Side-chain replacements in a minibinder for ribosomal protein uL18

Our target is the large ribosomal subunit protein uL18, with this sequence: MADLQKKLHNKRLRKNRVRARVSGTAERPRLTVTVSNKHISAQLIDDQAGRTLAAATTVGAKASGTMTERAAGVGTSLAKQAKKAKINAVVFDRNGRQYAGRLSALADAARKEGLEF

Our starting design is an 87-residue helical minibinder: GPLSAKEYAEKLYELVANEEGSSEEIKEKLKKYAKAIKKADKIEDEDKEQMYNAAIVIAAMAENKFPDSKDLKKFREKMQEKYLKAQ

Co-folded model of the target and the binder:
């Protein structure tokens, strides 16, 4: 039992690592996405300043459409915030392997709004 | 009766998205949202992770409007700690 809890904790720590592109800056913040069964959240993070520069979530938003459609909405919202903040490019932090379709929908929508990554 | 975490999140999202409310009003609603998450018996860890992340997101958006608010910064940092615990 203790070994399982340690393995689950270590999996969470490894999930949060991105080997090549872990750090965001003000000019190229880190796009991180958290996905569950019911919700999707995304942030643009300046890791050097310890600040979130843009963010969007389905929590609190009125539910509309499939989770894939809602993921696209989060991507669109995030990209519009980035544009307003004059952020053109990000480094994408893929936070997990599950929900690949939702992650792709978010990424595609953000790119369609002009965000480069 | 008292509002659910979802209902507080909805009110917070609209308040911040419409650029309405003072930093104090936003902070007080964020505190109520966090209390509602803590009191919710049926929220799974994955859902709590998302709800604490939403608090971080909303607080960060509010900090962009009120960059001098130490209270919003402290609240966001506290929610970051709870987010890590819920992962």

The site is a stretch of target strands, including Thr34, Ser41, Gln43 and Thr52 to Thr57, with loops at Ser36 and Val59 to Ala61. The binder lays its third helix across these strands, flanked by its first and fourth. All structures, and all verdicts on binding, are computed rather than measured. Each mutant is made from and compared with the baseline, our best design so far.

We begin in the binder's first helix, changing glutamate 10 to aspartate. Glu10 rests against the target's Gly60. The mutant shows a loss of predicted affinity. It cannot be placed reliably on the target, so we can only suppose that aspartate, one carbon shorter, reaches the loop less well.

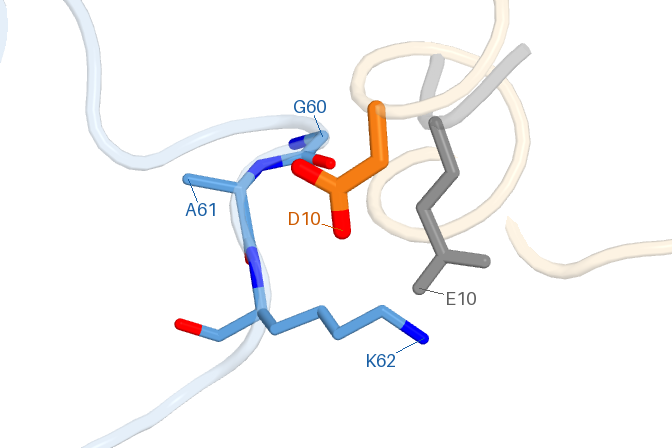
Glutamate 10 (gray) to aspartate (orange), overlaid on the baseline pose, with target Gly60, Ala61 and Lys62 in blue. In every panel, a dashed line is a polar contact in that particular model; the discussion ignores those that don't recur across predictions.

Next is glutamine 50 to lysine, in the third helix. Gln50 hydrogen bonds to the target's Ser41 and the backbone of Thr34 and His39. Given lysine, the binder will likely bind far worse. No dependable pose emerges. An amide both donates and accepts hydrogen bonds, whereas lysine only donates, and its charge may be unwelcome here.

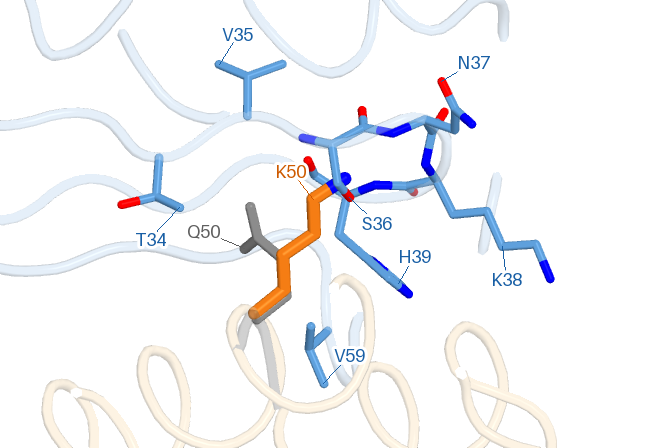
Glutamine 50 to lysine, overlaid on the baseline pose, with target Thr34, Ser36 and His39.

Now take glutamate 14 to isoleucine, where the first helix just grazes the target's Lys62. Predicted affinity falls relative to the baseline. The placement is uncertain, and so faint a contact explains little, though a charge attraction may be lost.

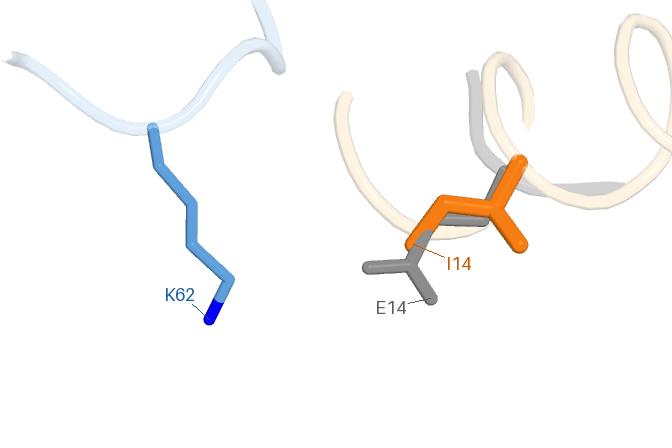
Glutamate 14 to isoleucine, overlaid on the baseline pose, with target Lys62.

Valine 57 to isoleucine alters a third-helix residue lying against the target's Gln43, Ala55 and Ala56. The result is near parity in predicted affinity, so valine stays. Ile57 meets target Ala55 and Thr57, while binder Ala60 leaves target Thr52. The extra carbon seems merely to trade contacts.

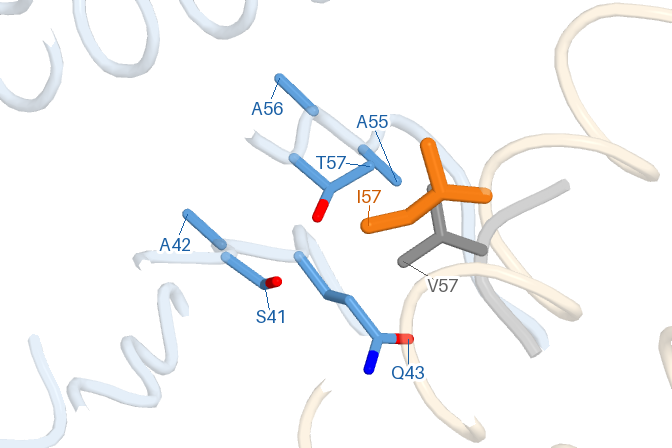
Valine 57 to isoleucine, with target Gln43 and Ala55 to Thr57.

Two replacements now come together, tyrosine 13 to asparagine and glutamate 46 to asparagine. The old residues touch the target's Gly60 and Ser36, respectively. With both, the binder will likely bind much as before, and neither is kept. Asn13 hydrogen bonds to the backbone of target Val59, perhaps offsetting the missing ring, and Asn46 still touches Ser36.

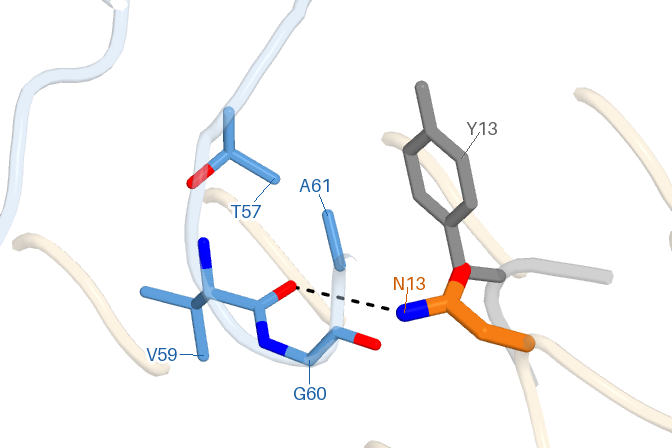
Tyrosine 13 to asparagine, with target Val59, Gly60 and Ala61.

Consider asparagine 53 to isoleucine. From the third helix, Asn53 hydrogen bonds to the target's Ser41 and Gln43. Predicted affinity rises, and this becomes the baseline. Ile53 nestles against the same two residues, and the binder shifts. Its Gln80 gains a hydrogen bond to the backbone of target Thr52, while its Tyr83 loses one to target Thr34. Polar groups must shed water to pair up, so nonpolar packing may be the better bargain here.

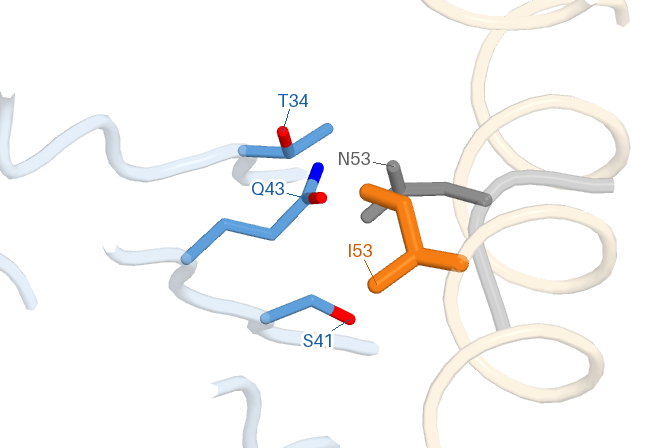
Asparagine 53 to isoleucine, with target Thr34, Ser41 and Gln43.

The next mutant pairs alanine 60 to leucine with leucine 84 to lysine. Ala60 now has no lasting partner, and Leu84, in the fourth helix, leans on the target's Ile45 and Gly50. We see a large gain in predicted affinity, and both are carried forward. Leu60 reaches target Ala54, Lys84 only brushes Gly50, and binder Gln80 adds a hydrogen bond to that glycine's backbone. Leucine plausibly fills space that alanine leaves empty, but we cannot apportion the credit.

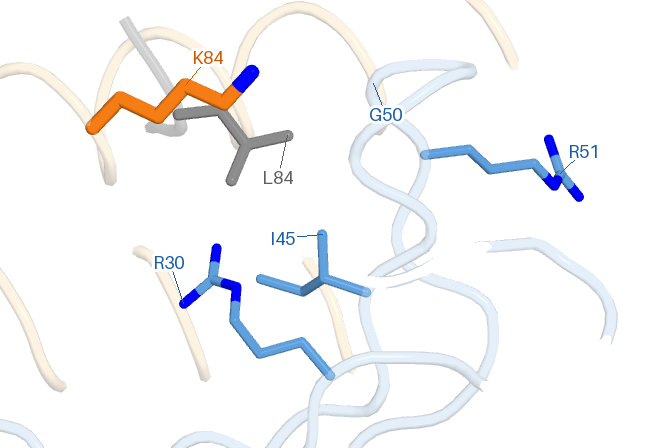
Leucine 84 to lysine, with target Ile45, Gly50 and Arg51.

Then comes isoleucine 53 to glutamine. Ile53 sits against the target's Thr34, Ser41 and Gln43. Given glutamine, the binder is expected to bind far worse. Gln53 still touches Ser41 and Gln43 and even hydrogen bonds to Thr34, but binder Gln80 loses both its bonds to the target backbone. Two amides have now fared worse than isoleucine, suggesting that a nonpolar residue here helps seat the fourth helix.

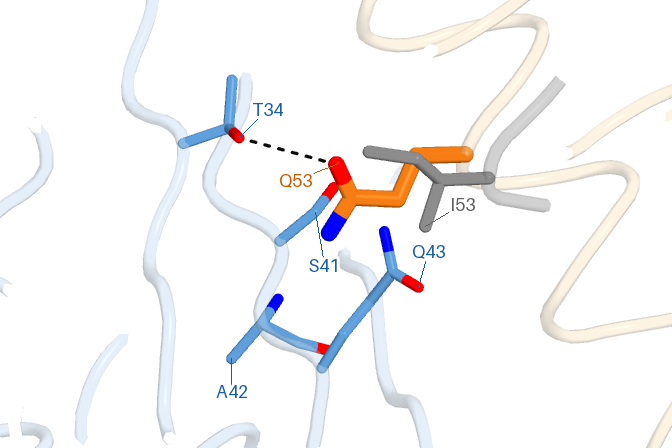
Isoleucine 53 to glutamine, with target Thr34, Ser41 and Gln43.

We turn to valine 57 to phenylalanine. In this baseline, Val57 contacts the target's Ala55, Ala56 and Thr57. Computed affinity rises, and we keep the replacement. The ring lies on Ala55 and Thr57, and binder Gln50 exchanges a backbone hydrogen bond at target Thr34 for one at Ile40. A broad ring may cover this strand better than valine or isoleucine, although isoleucine was tried on an earlier baseline.

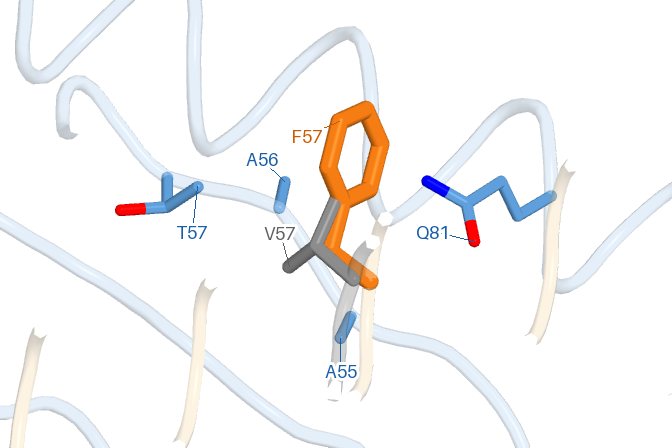
Valine 57 to phenylalanine, with target Ala55 to Thr57 and Gln81.

What about glutamine 50 to tyrosine? Gln50 now hydrogen bonds to the target's Ser36 and Ser41 and to the backbone from His39 to Ser41. The mutant suffers a large loss of predicted affinity. As with lysine, there is no trustworthy pose. Presumably a bulky ring with one hydroxyl cannot reproduce the amide's network.

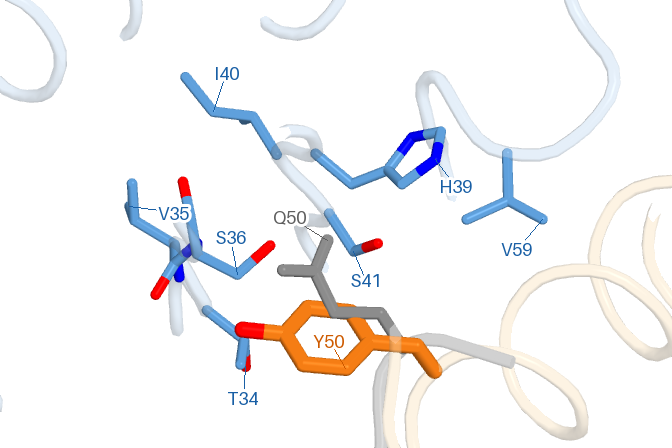
Glutamine 50 to tyrosine, overlaid on the baseline pose, with target Ser36 and His39 to Ser41.

Lysine 84 to glutamate reverses a charge that only skims the target's Gly50. The binder will likely bind no differently, so lysine remains. Glu84 finds no stable partner, while binder Met61 picks up target Gln81. The sign of the charge here appears to matter little.

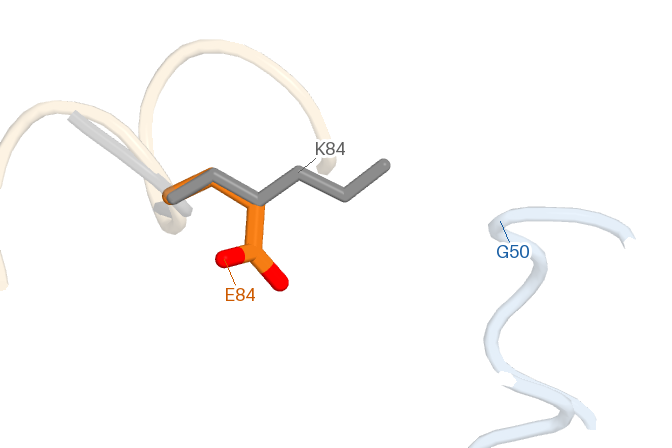
Lysine 84 to glutamate, with target Gly50.

Alanine 9 to serine adds a hydroxyl where the first helix lightly touches the target's Val59 and Gly60. Predicted affinity stays about level, and the baseline stands. Ser9 makes the same glancing contacts, probably too marginal to count.

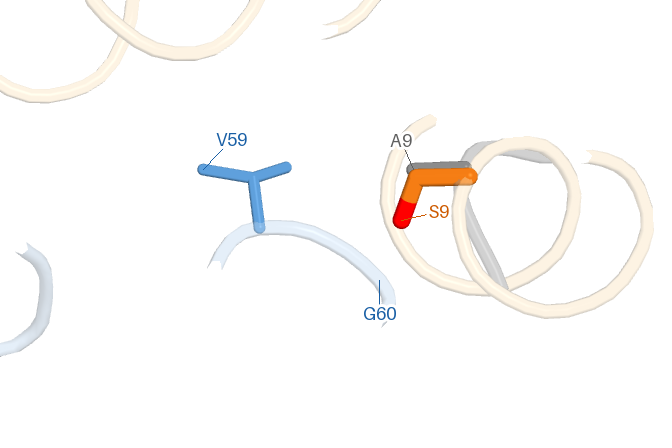
Alanine 9 to serine, with target Val59 and Gly60.

Leucine 60 to isoleucine reshapes the side chain resting on the target's Ala54. The prediction is rough parity in affinity, so we retain leucine. Ile60 touches target Thr52 as well as Ala54, and it seems either nonpolar shape will serve.

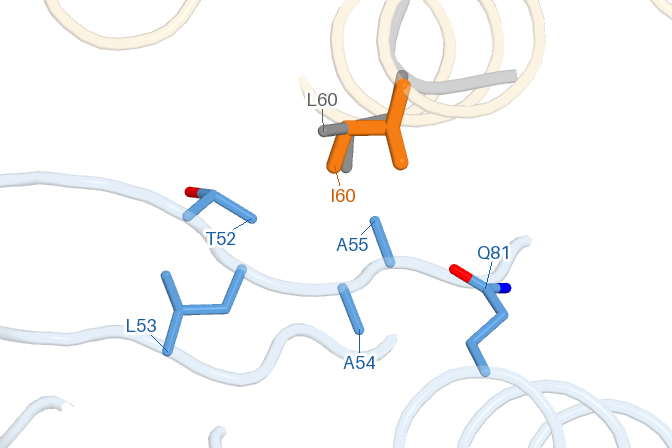
Leucine 60 to isoleucine, with target Thr52 to Ala55.

In the fourth helix we try arginine 76 to isoleucine. Arg76 sits near another positive charge, the target's Arg51. With isoleucine, the binder is expected to bind about as well, and the baseline is unchanged. Ile76 makes no persistent contact. Binder Gln80 gives up its two backbone hydrogen bonds and gains one to target Thr52's side chain, which may cancel any relief from repulsion.

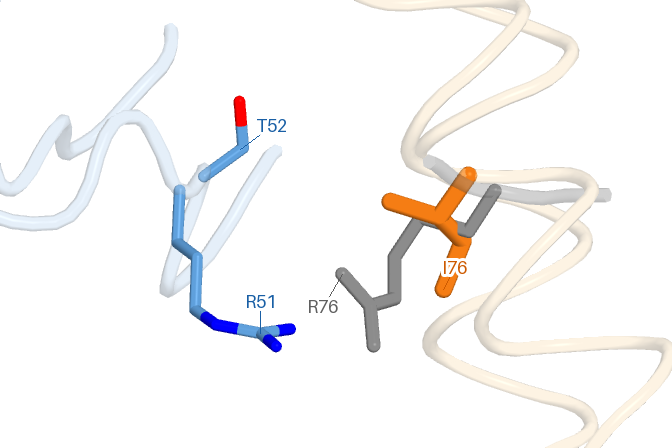
Arginine 76 to isoleucine, with target Arg51 and Thr52.

Another pair combines glutamate 10 to tryptophan with glutamate 46 to glycine. Glu10 lies on the target's Gly60, and Glu46 grazes its Val35 and Ser36. Predicted affinity falls sharply. The complex cannot be modelled with confidence. Tryptophan might crowd the loop, or glycine might loosen the third helix, and we cannot separate the two.

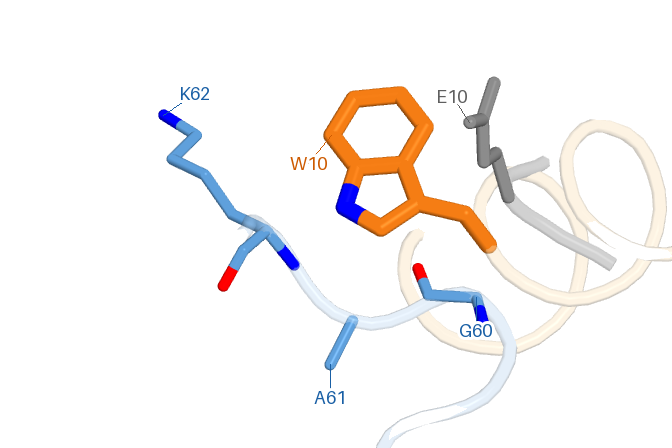
Glutamate 10 to tryptophan, overlaid on the baseline pose, with target Gly60 to Lys62.

Methionine 61 to glutamate changes a third-helix residue with no consistent target contact. This mutant shows a loss of predicted affinity. Glu61 just reaches the target's Gln81, which hardly explains the result, though a charge beside the binder's nonpolar Phe57 and Leu60 could be costly.

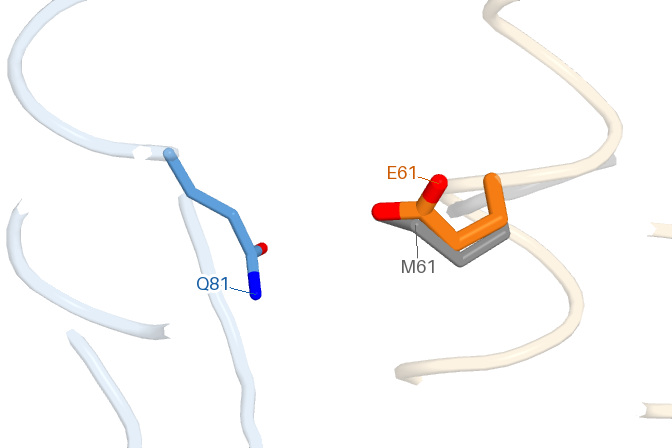
Methionine 61 to glutamate, with target Gln81.

Our best design therefore carries asparagine 53 to isoleucine, valine 57 to phenylalanine, alanine 60 to leucine and leucine 84 to lysine. Its interface is confidently modelled, and it is predicted to bind far better than the start. Here is its sequence: GPLSAKEYAEKLYELVANEEGSSEEIKEKLKKYAKAIKKADKIEDEDKEQMYIAAIFIALMAENKFPDSKDLKKFREKMQEKYKKAQ

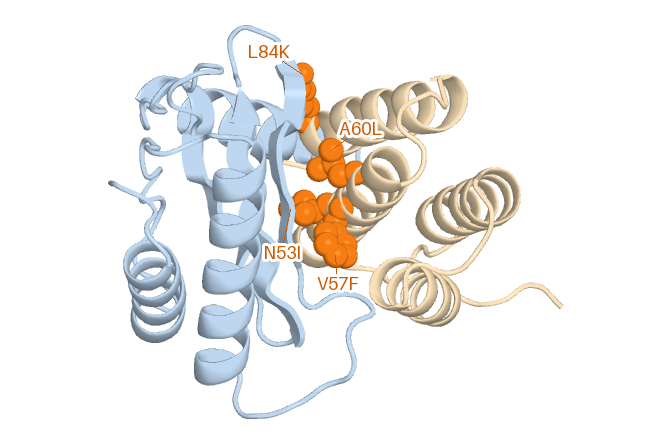
The final complex, with the target pale blue, the binder pale orange and the replaced side chains as orange spheres.

So what does this target want? The predictions favor a third helix with one polar anchor followed by a nonpolar face. The anchor is Gln50, hydrogen bonding to the target's Ser36 and His39 to Ser41. The face has isoleucine at 53 against target Ser41 and Gln43, an aromatic ring at 57 over target Ala55 and Thr57, and leucine or isoleucine at 60 on target Ala54. On the flanks, binder Gln80 bonds to the backbone of target Gly50 and Thr52, while binder Glu10 and Tyr13 rest on the target's Gly60 loop.

Binder positions 9, 76 and 84 appear to allow some freedom. The predictions argue against lysine or tyrosine at 50, an amide at 53, aspartate at 10, isoleucine at 14, glutamate at 61, and tryptophan at 10 combined with glycine at 46.